# Stepwise swaps in a minibinder against threonyl-tRNA synthetase

The target was threonyl-tRNA synthetase from Actinomycetes, possibly a single domain of it.

Target sequence: MSNPIGYADRPGFHRSAAAWLAPTQLVILPISGTELPNAAALARRCARLGLRAQVVGPDRGGLGARIREARPVPYQAVIGAREASADHVAPRLRDGCRLDPQPVSDVIDRISALIAAHSTELWTDATS

Starting binder: MSQIRNPNGQPMTDEDYLRMGRAFLRDSLKEFRRAGGASPALIERFLRNYRIFLDAYEEERAAR

Co-folded model of the target and the binder:
Amino acid sequence: MSNPIGYADRPGFHRSAAAWLAPTQLVILPISGTELPNAAALARRCARLGLRAQVVGPDRGGLGARIREARPVPYQAVIGAREASADHVAPRLRDGCRLDPQPVSDVIDRISALIAAHSTELWTDATS
Amino acid sequence: MSQIRNPNGQPMTDEDYLRMGRAFLRDSLKEFRRAGGASPALIERFLRNYRIFLDAYEEERAAR
Repeated sequence: MSNPIGYADRPGFHRSAAAWLAPTQLVILPISGTELPNAAALARRCARLGLRAQVVGPDRGGLGARIREARPVPYQAVIGAREASADHVAPRLRDGCRLDPQPVSDVIDRISALIAAHSTELWTDATS
Repeated sequence: MSQIRNPNGQPMTDEDYLRMGRAFLRDSLKEFRRAGGASPALIERFLRNYRIFLDAYEEERAAR
């Protein structure tokens, strides 16, 4: 078994990549298996908008570990039971910012708009 | 364009969806046991979520 050690594989050296360039733009993190249907549905909604999304379910580890693994991804979307019932999602940004739970449509529309605009900011507010 | 990706960054396969379905069922059954049985509200939520899951799978298959 070869064991290549290349500098190109070092973590953190892709941190300047804009969200619109990222190979995975959004990671969806259902807290438990009961939220997997909602996570899959969110991923389908993302795919219809051209967002590159993936679902990382609880079979891949606890929520904290999954968040750490997803840290290079521009956006993370956590879905617990309350969020699933309300069709809400709690967005997290790669820079560490956590946003309040919001309607899924609002979140994916904002992310899609920022990506379409080739924004270098992960999230804009009205003062931008 | 229409593809959901698995944790490896590849398009979701049928096996990925089977794994998700097994996890959904397992954890739904745990919820029923914790509640002391399946109330009408729990059953309705399970059936709604099952429909949501099936629709997502069928849409992904159709997009292939």

All structures were computed, and every verdict on binding is a prediction from the modeled interface, not a measurement.

## Step 1: E60D

E60D, in the binder's second helix, gave a better predicted binder than the start and became the baseline. E60 had formed a salt bridge with target R44. The shorter D60 kept the negative charge but held no steady contact in this model, so the contacts did not explain the gain.

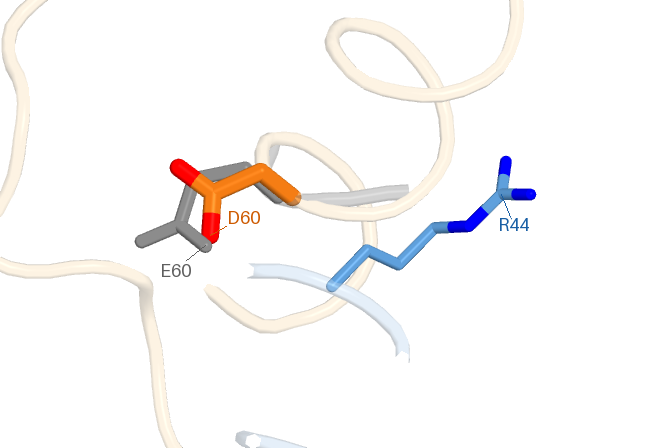
E60D beside target R44, with the old side chain in gray, the new one in orange and target residues in blue. Here and below, any dashes link polar atoms that lie close in one sampled model; some don't hold up in repeat predictions, and the text doesn't count them.

## Step 2: N6D and D27Q

With N6D and D27Q, the design scored far below the baseline, and both were dropped. Loop residue N6 had grazed target Q54, while D27, in the first helix, had rested against target G33 and hydrogen-bonded to its backbone. The variant could not be placed reliably, leaving the responsible swap unknown.

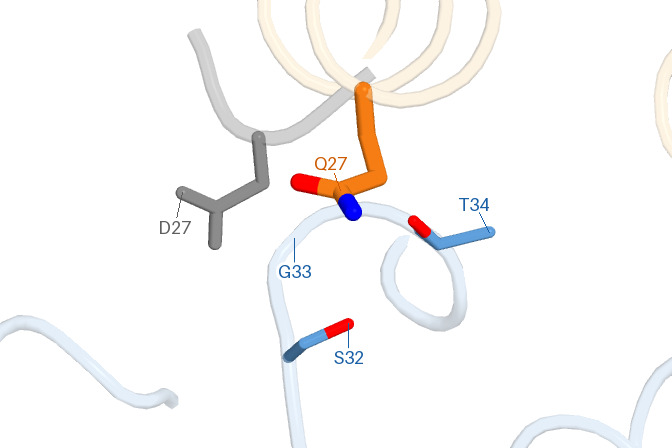
D27Q with target S32, G33 and T34.

## Step 3: R45H and E59F

R45H and E59F, both in the second helix, made a far poorer predicted binder and were discarded. Binder R45 had no regular partner, but E59 had formed salt bridges with target R44 and R48. Phenylalanine cannot supply that charge, a plausible cause, although the swaps came together and the model gave no trustworthy binding geometry.

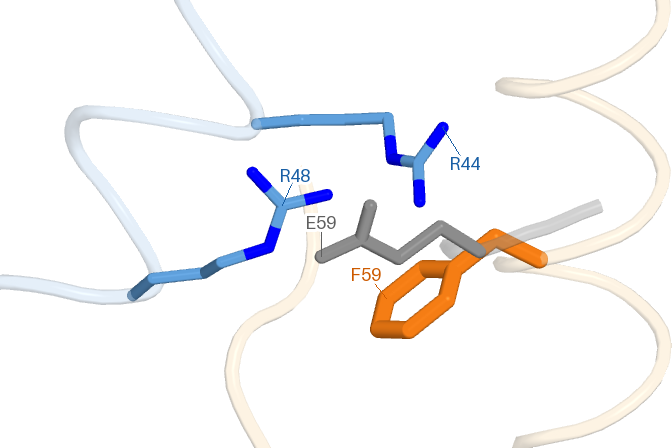
E59F near target R44 and R48.

## Step 4: F53W

F53W scored below the baseline and was not kept. Both rings packed from the second helix onto target P37, and the binder's N-terminal loop even gained contacts with target Q54, V55 and R60. The larger indole may have fitted less comfortably, but the contacts showed no clear reason.

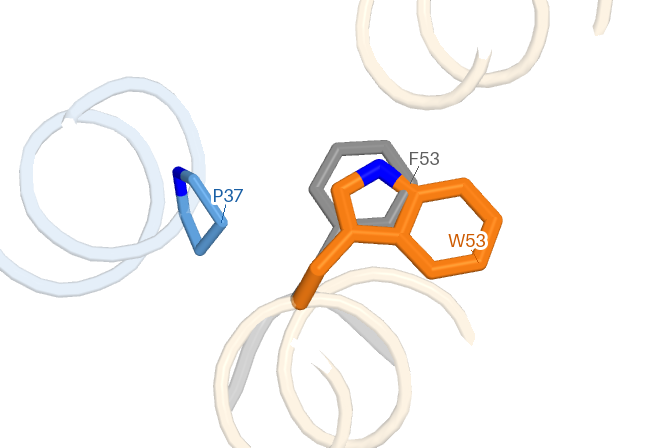
F53W against target P37.

## Step 5: F24W and I52L

Combining F24W with I52L left predicted binding about level, so the baseline stood. In the first helix, W24 retained the packing on target T34 and P37 and added L36. In the second, L52 reached beyond target P37 to N38 and A41. Touching more surface brought no net advantage.

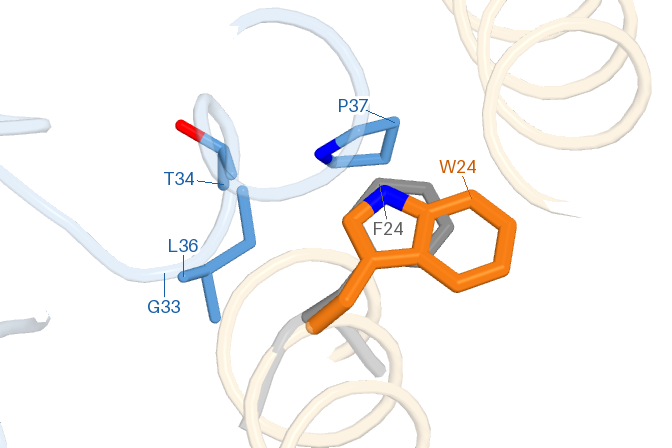
F24W among target G33, T34, L36 and P37.

## Step 6: M1Q and P7F

The loop swaps M1Q and P7F scored alongside the baseline and were set aside. Q1 gave up the methionine's packing on target R48, while F7 lay against target R60 as the proline had. The aromatic ring found no additional partner.

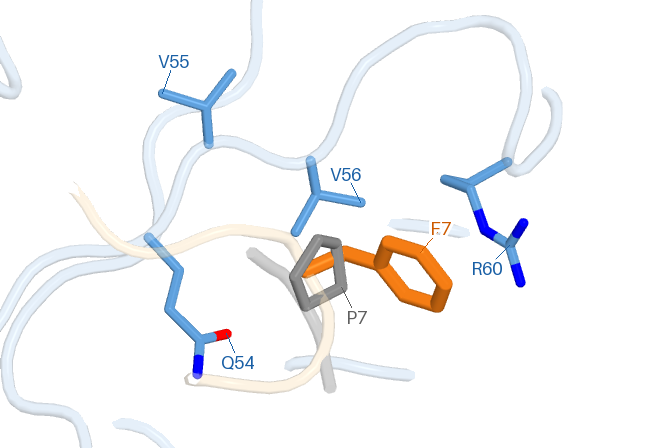
P7F near target Q54, V55, V56 and R60.

## Step 7: A23V

A23V produced a better predicted binder and joined E60D in the baseline. From the first helix, alanine had only brushed target G33 and L36, whereas valine packed against L36, P58 and D59. Its two extra methyl groups probably filled space beside the nonpolar leucine and proline that alanine had left open.

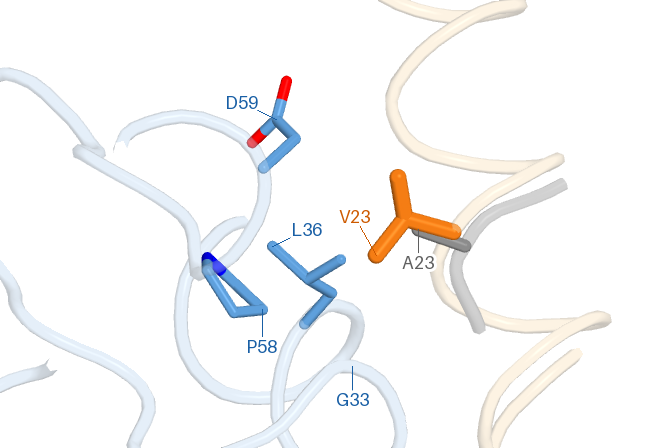
A23V among target G33, L36, P58 and D59.

## Step 8: E59K

E59K scored below the baseline, so the glutamate stayed. K59 still packed on target R44 and made a backbone-mediated hydrogen bond with it, but the salt bridges to R44 and R48 were gone. Binder D60, which did pair with R44 in the current baseline model, lost that bridge too. A positive charge facing two arginines was the likely problem, consistent with the loss of the acid in step 3.

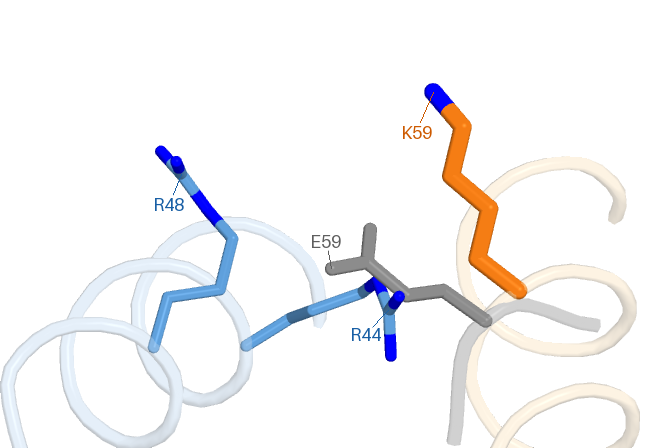
E59K facing target R44 and R48.

## Step 9: P7A and R33E

Predicted binding hardly moved with P7A and R33E, and neither was retained. A7 kept the packing on target V56 and R60 and added hydrogen bonds involving backbone atoms with Q54, V55 and R60. Alanine has a backbone NH that proline lacks, which may have helped the loop pair with the target's strand. However, binder M20 lost touch with target V55, and binder V23 with target D59. Position 33, in the first helix, had no lasting contact with either charge.

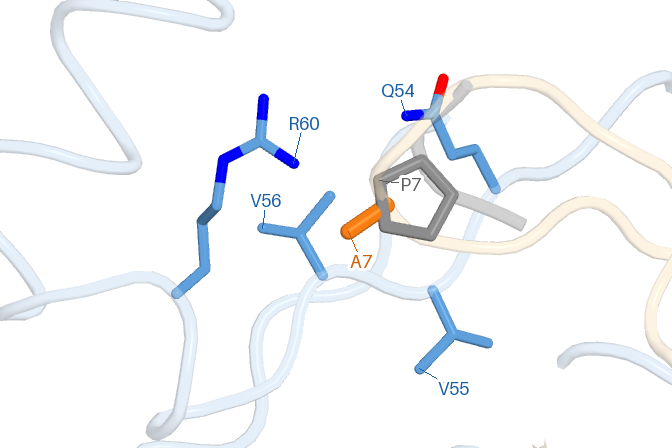
P7A alongside target Q54, V55, V56 and R60.

## Step 10: N49Q

N49Q roughly tied with the baseline, which remained in place. The longer amide on the second helix still packed on target P37 and added hydrogen bonds to N38 and the T34 backbone, while binder P7 slipped off target V56. Such bonds may gain little because they replace bonds to water.

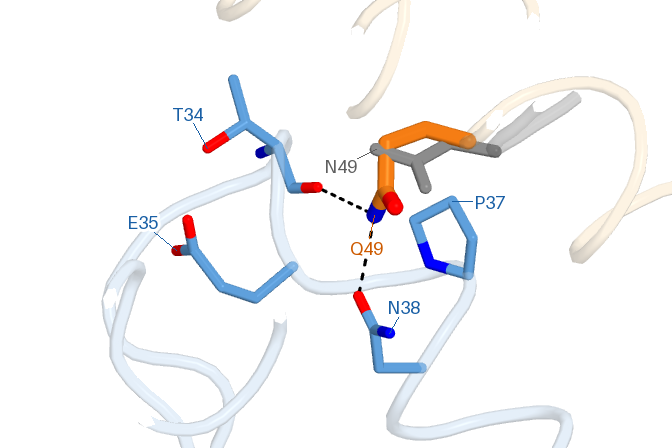
N49Q with target T34, E35, P37 and N38.

## Step 11: M20N and D27S

A far poorer predicted binder came from the first-helix pair M20N and D27S, which was rejected. M20 had packed against target L36 and V55, but the short, polar N20 only skimmed L36. S27 preserved both the packing and the hydrogen bond at target G33. Lost hydrophobic contact was the visible suspect, though removing the charge at position 27 could also have mattered.

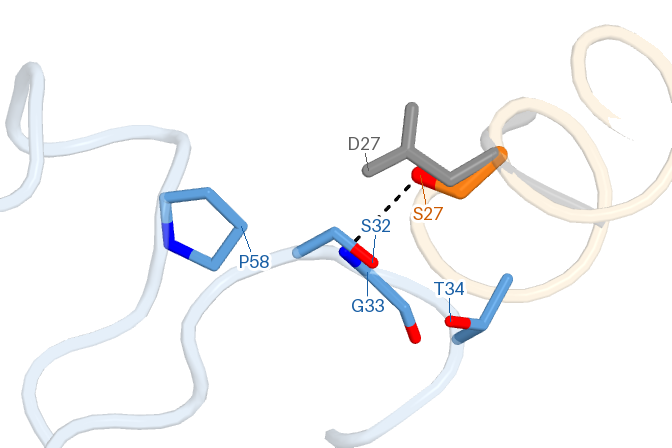
D27S near target S32, G33, T34 and P58.

## Step 12: S28P

S28P scored far below the baseline and was abandoned. The serine had made only glancing contact with target T34, and the variant had no dependable docked position. Proline cannot donate a helical backbone hydrogen bond, so it probably distorted the first helix, which carried binder M20, V23, F24 and D27.

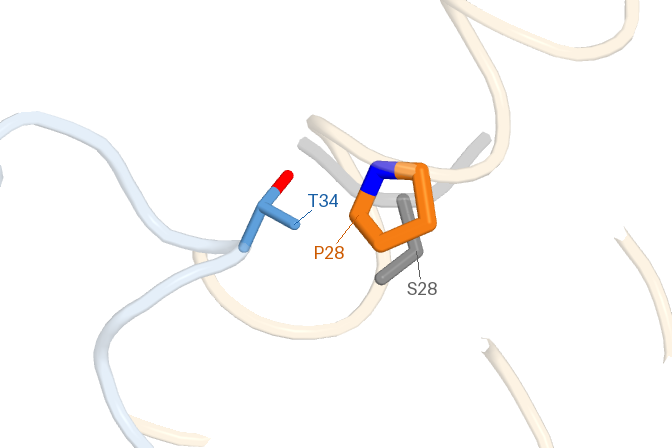
S28P beside target T34.

## Step 13: M1Y

M1Y was neither a better nor a poorer predicted binder, and it was not adopted. The terminal methionine had no consistent contact in this baseline, and tyrosine merely grazed target A47, while binder P7 lost its packing on target V56. The chain's tip seemed to contribute little.

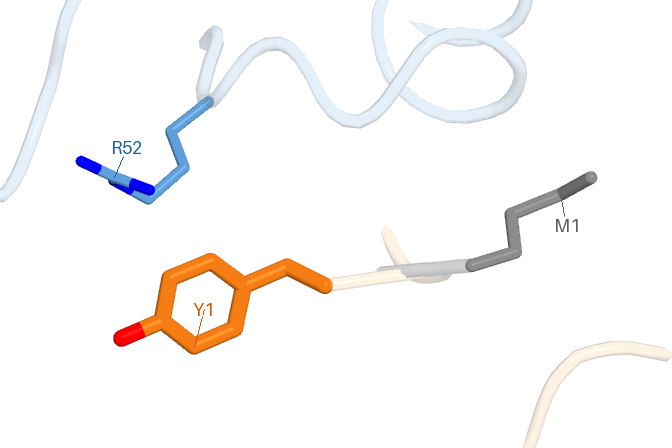
M1Y near target R52, with the old binder laid onto the new pose.

## Step 14: F24W

On its own, F24W scored about even with the baseline, so phenylalanine stayed. As in step 5, tryptophan added target L36 to the packing on T34 and P37, and binder R5 settled against target Q54. The site appeared to accept either aromatic ring.

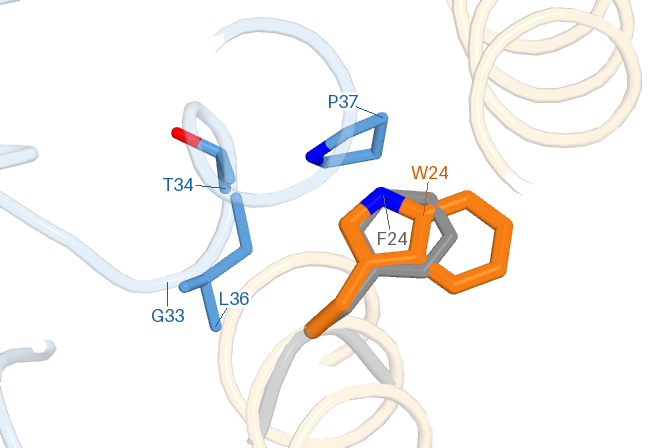
F24W with target G33, T34, L36 and P37.

## Step 15: D27N and N49L

D27N with N49L fell far below the baseline in predicted binding, and neither went forward. N27 still lay against target G33 but lost the hydrogen bond to its backbone. L49 packed on target P37, as asparagine had. This was another large loss involving D27, which suggested that the aspartate mattered. Its hydrogen bond could not explain every case, since S27 had kept it, and a second swap had accompanied each replacement.

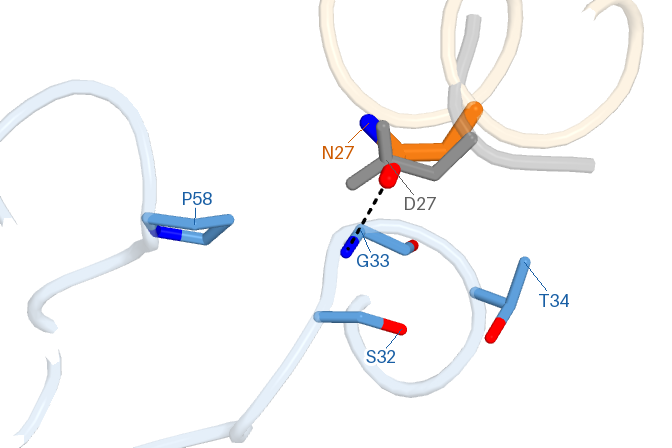
D27N beside target S32, G33, T34 and P58.

## Step 16: I4V and R5L

Together, the loop swaps I4V and R5L gave a better predicted binder, and both entered the baseline. V4 packed on target A43 and R44, as isoleucine had. R5 had only loosely met target A53, Q54 and V55, whereas L5 packed on R52, A53 and Q54 and formed backbone-to-backbone hydrogen bonds with A53 and V55. Binder P7 also gained a backbone hydrogen bond to target Q54. Closer strand pairing or removal of a positive charge near target R52 might have helped, but neither swap was isolated.

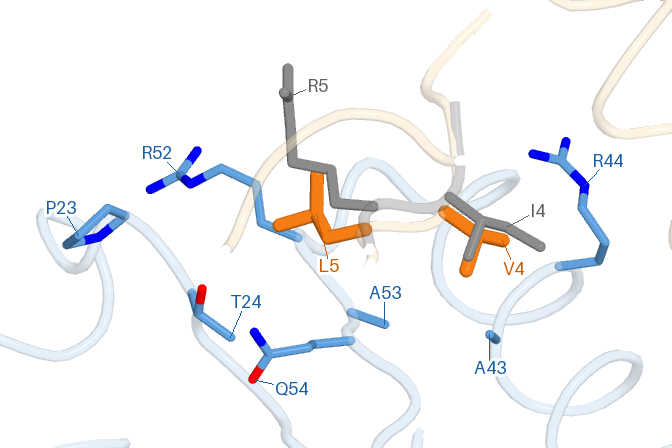
R5L and I4V with target P23, T24, A43, R44, R52, A53 and Q54.

## Step 17: S2T

S2T made no appreciable difference to predicted binding, and serine was retained. Both loop residues packed on target A47 and bonded to R44 through a backbone hydrogen bond. The added methyl group picked up nothing new.

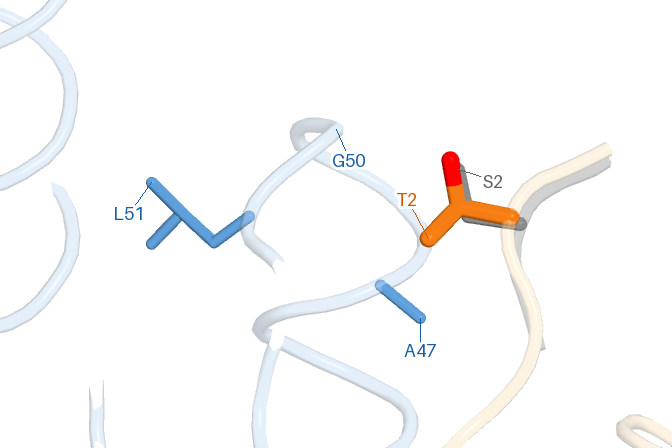
S2T near target A47, G50 and L51.

## Step 18: L5S

L5S scored on a par with the baseline and was not taken up. Serine only brushed target A53 and Q54, losing the leucine's packing and strand hydrogen bonds. Binder S2 lost target A47, M1 gained target R48, and P7 traded its bond to target Q54 for one to R10. The leucine's contacts thus seemed dispensable. The gain in step 16 may have come from removing arginine, or from I4V.

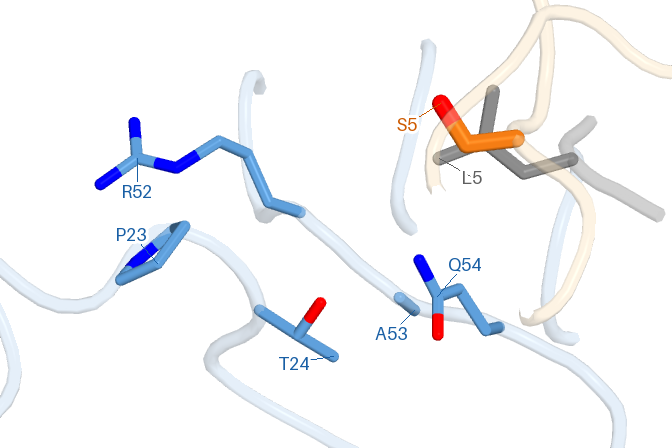
L5S with target P23, T24, R52, A53 and Q54.

## The final design and what the target wants

The best design was the baseline from step 16, carrying I4V, R5L, A23V and E60D. It was a far better predicted binder than the start, with a confidently modeled interface.

Final binder: MSQVLNPNGQPMTDEDYLRMGRVFLRDSLKEFRRAGGASPALIERFLRNYRIFLDAYEEDRAAR

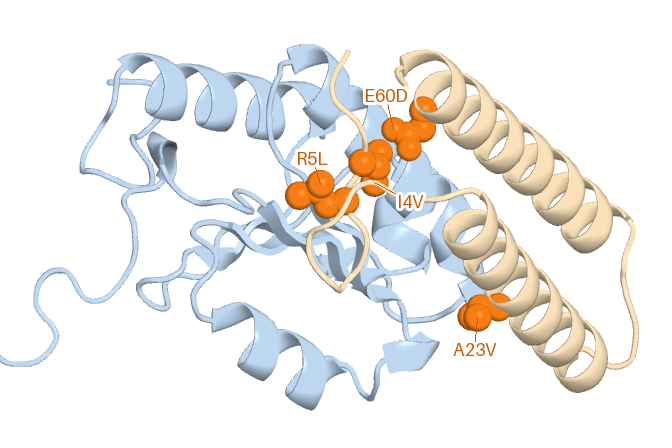
The final complex, with the target in pale blue, the binder in pale orange and side chains that differ from the start as orange spheres.

The predictions favored nonpolar packing around target L36 and P37. That meant valine over alanine at binder position 23, either phenylalanine or tryptophan at 24, and phenylalanine over tryptophan at 53. Methionine at 20 looked worth keeping, though it was never changed alone. Binder N49, I52 and A56 completed the cover over target P37 and A40.

They also favored acids facing target R44 and R48, with glutamate at binder position 59 and aspartate at 60. Aspartate at 27, against the target G33 backbone, was the safest choice on the evidence of paired swaps. The binder's N-terminal loop, running along target A53 to V56, was more permissive, and did best with valine at 4 and an uncharged residue at 5.

The changes to avoid were a positive charge at 59, proline within the first helix at 28, and, less certainly, replacing D27 or making position 20 small and polar. Extra bulk or hydrogen bonds alone did not reliably improve predicted binding.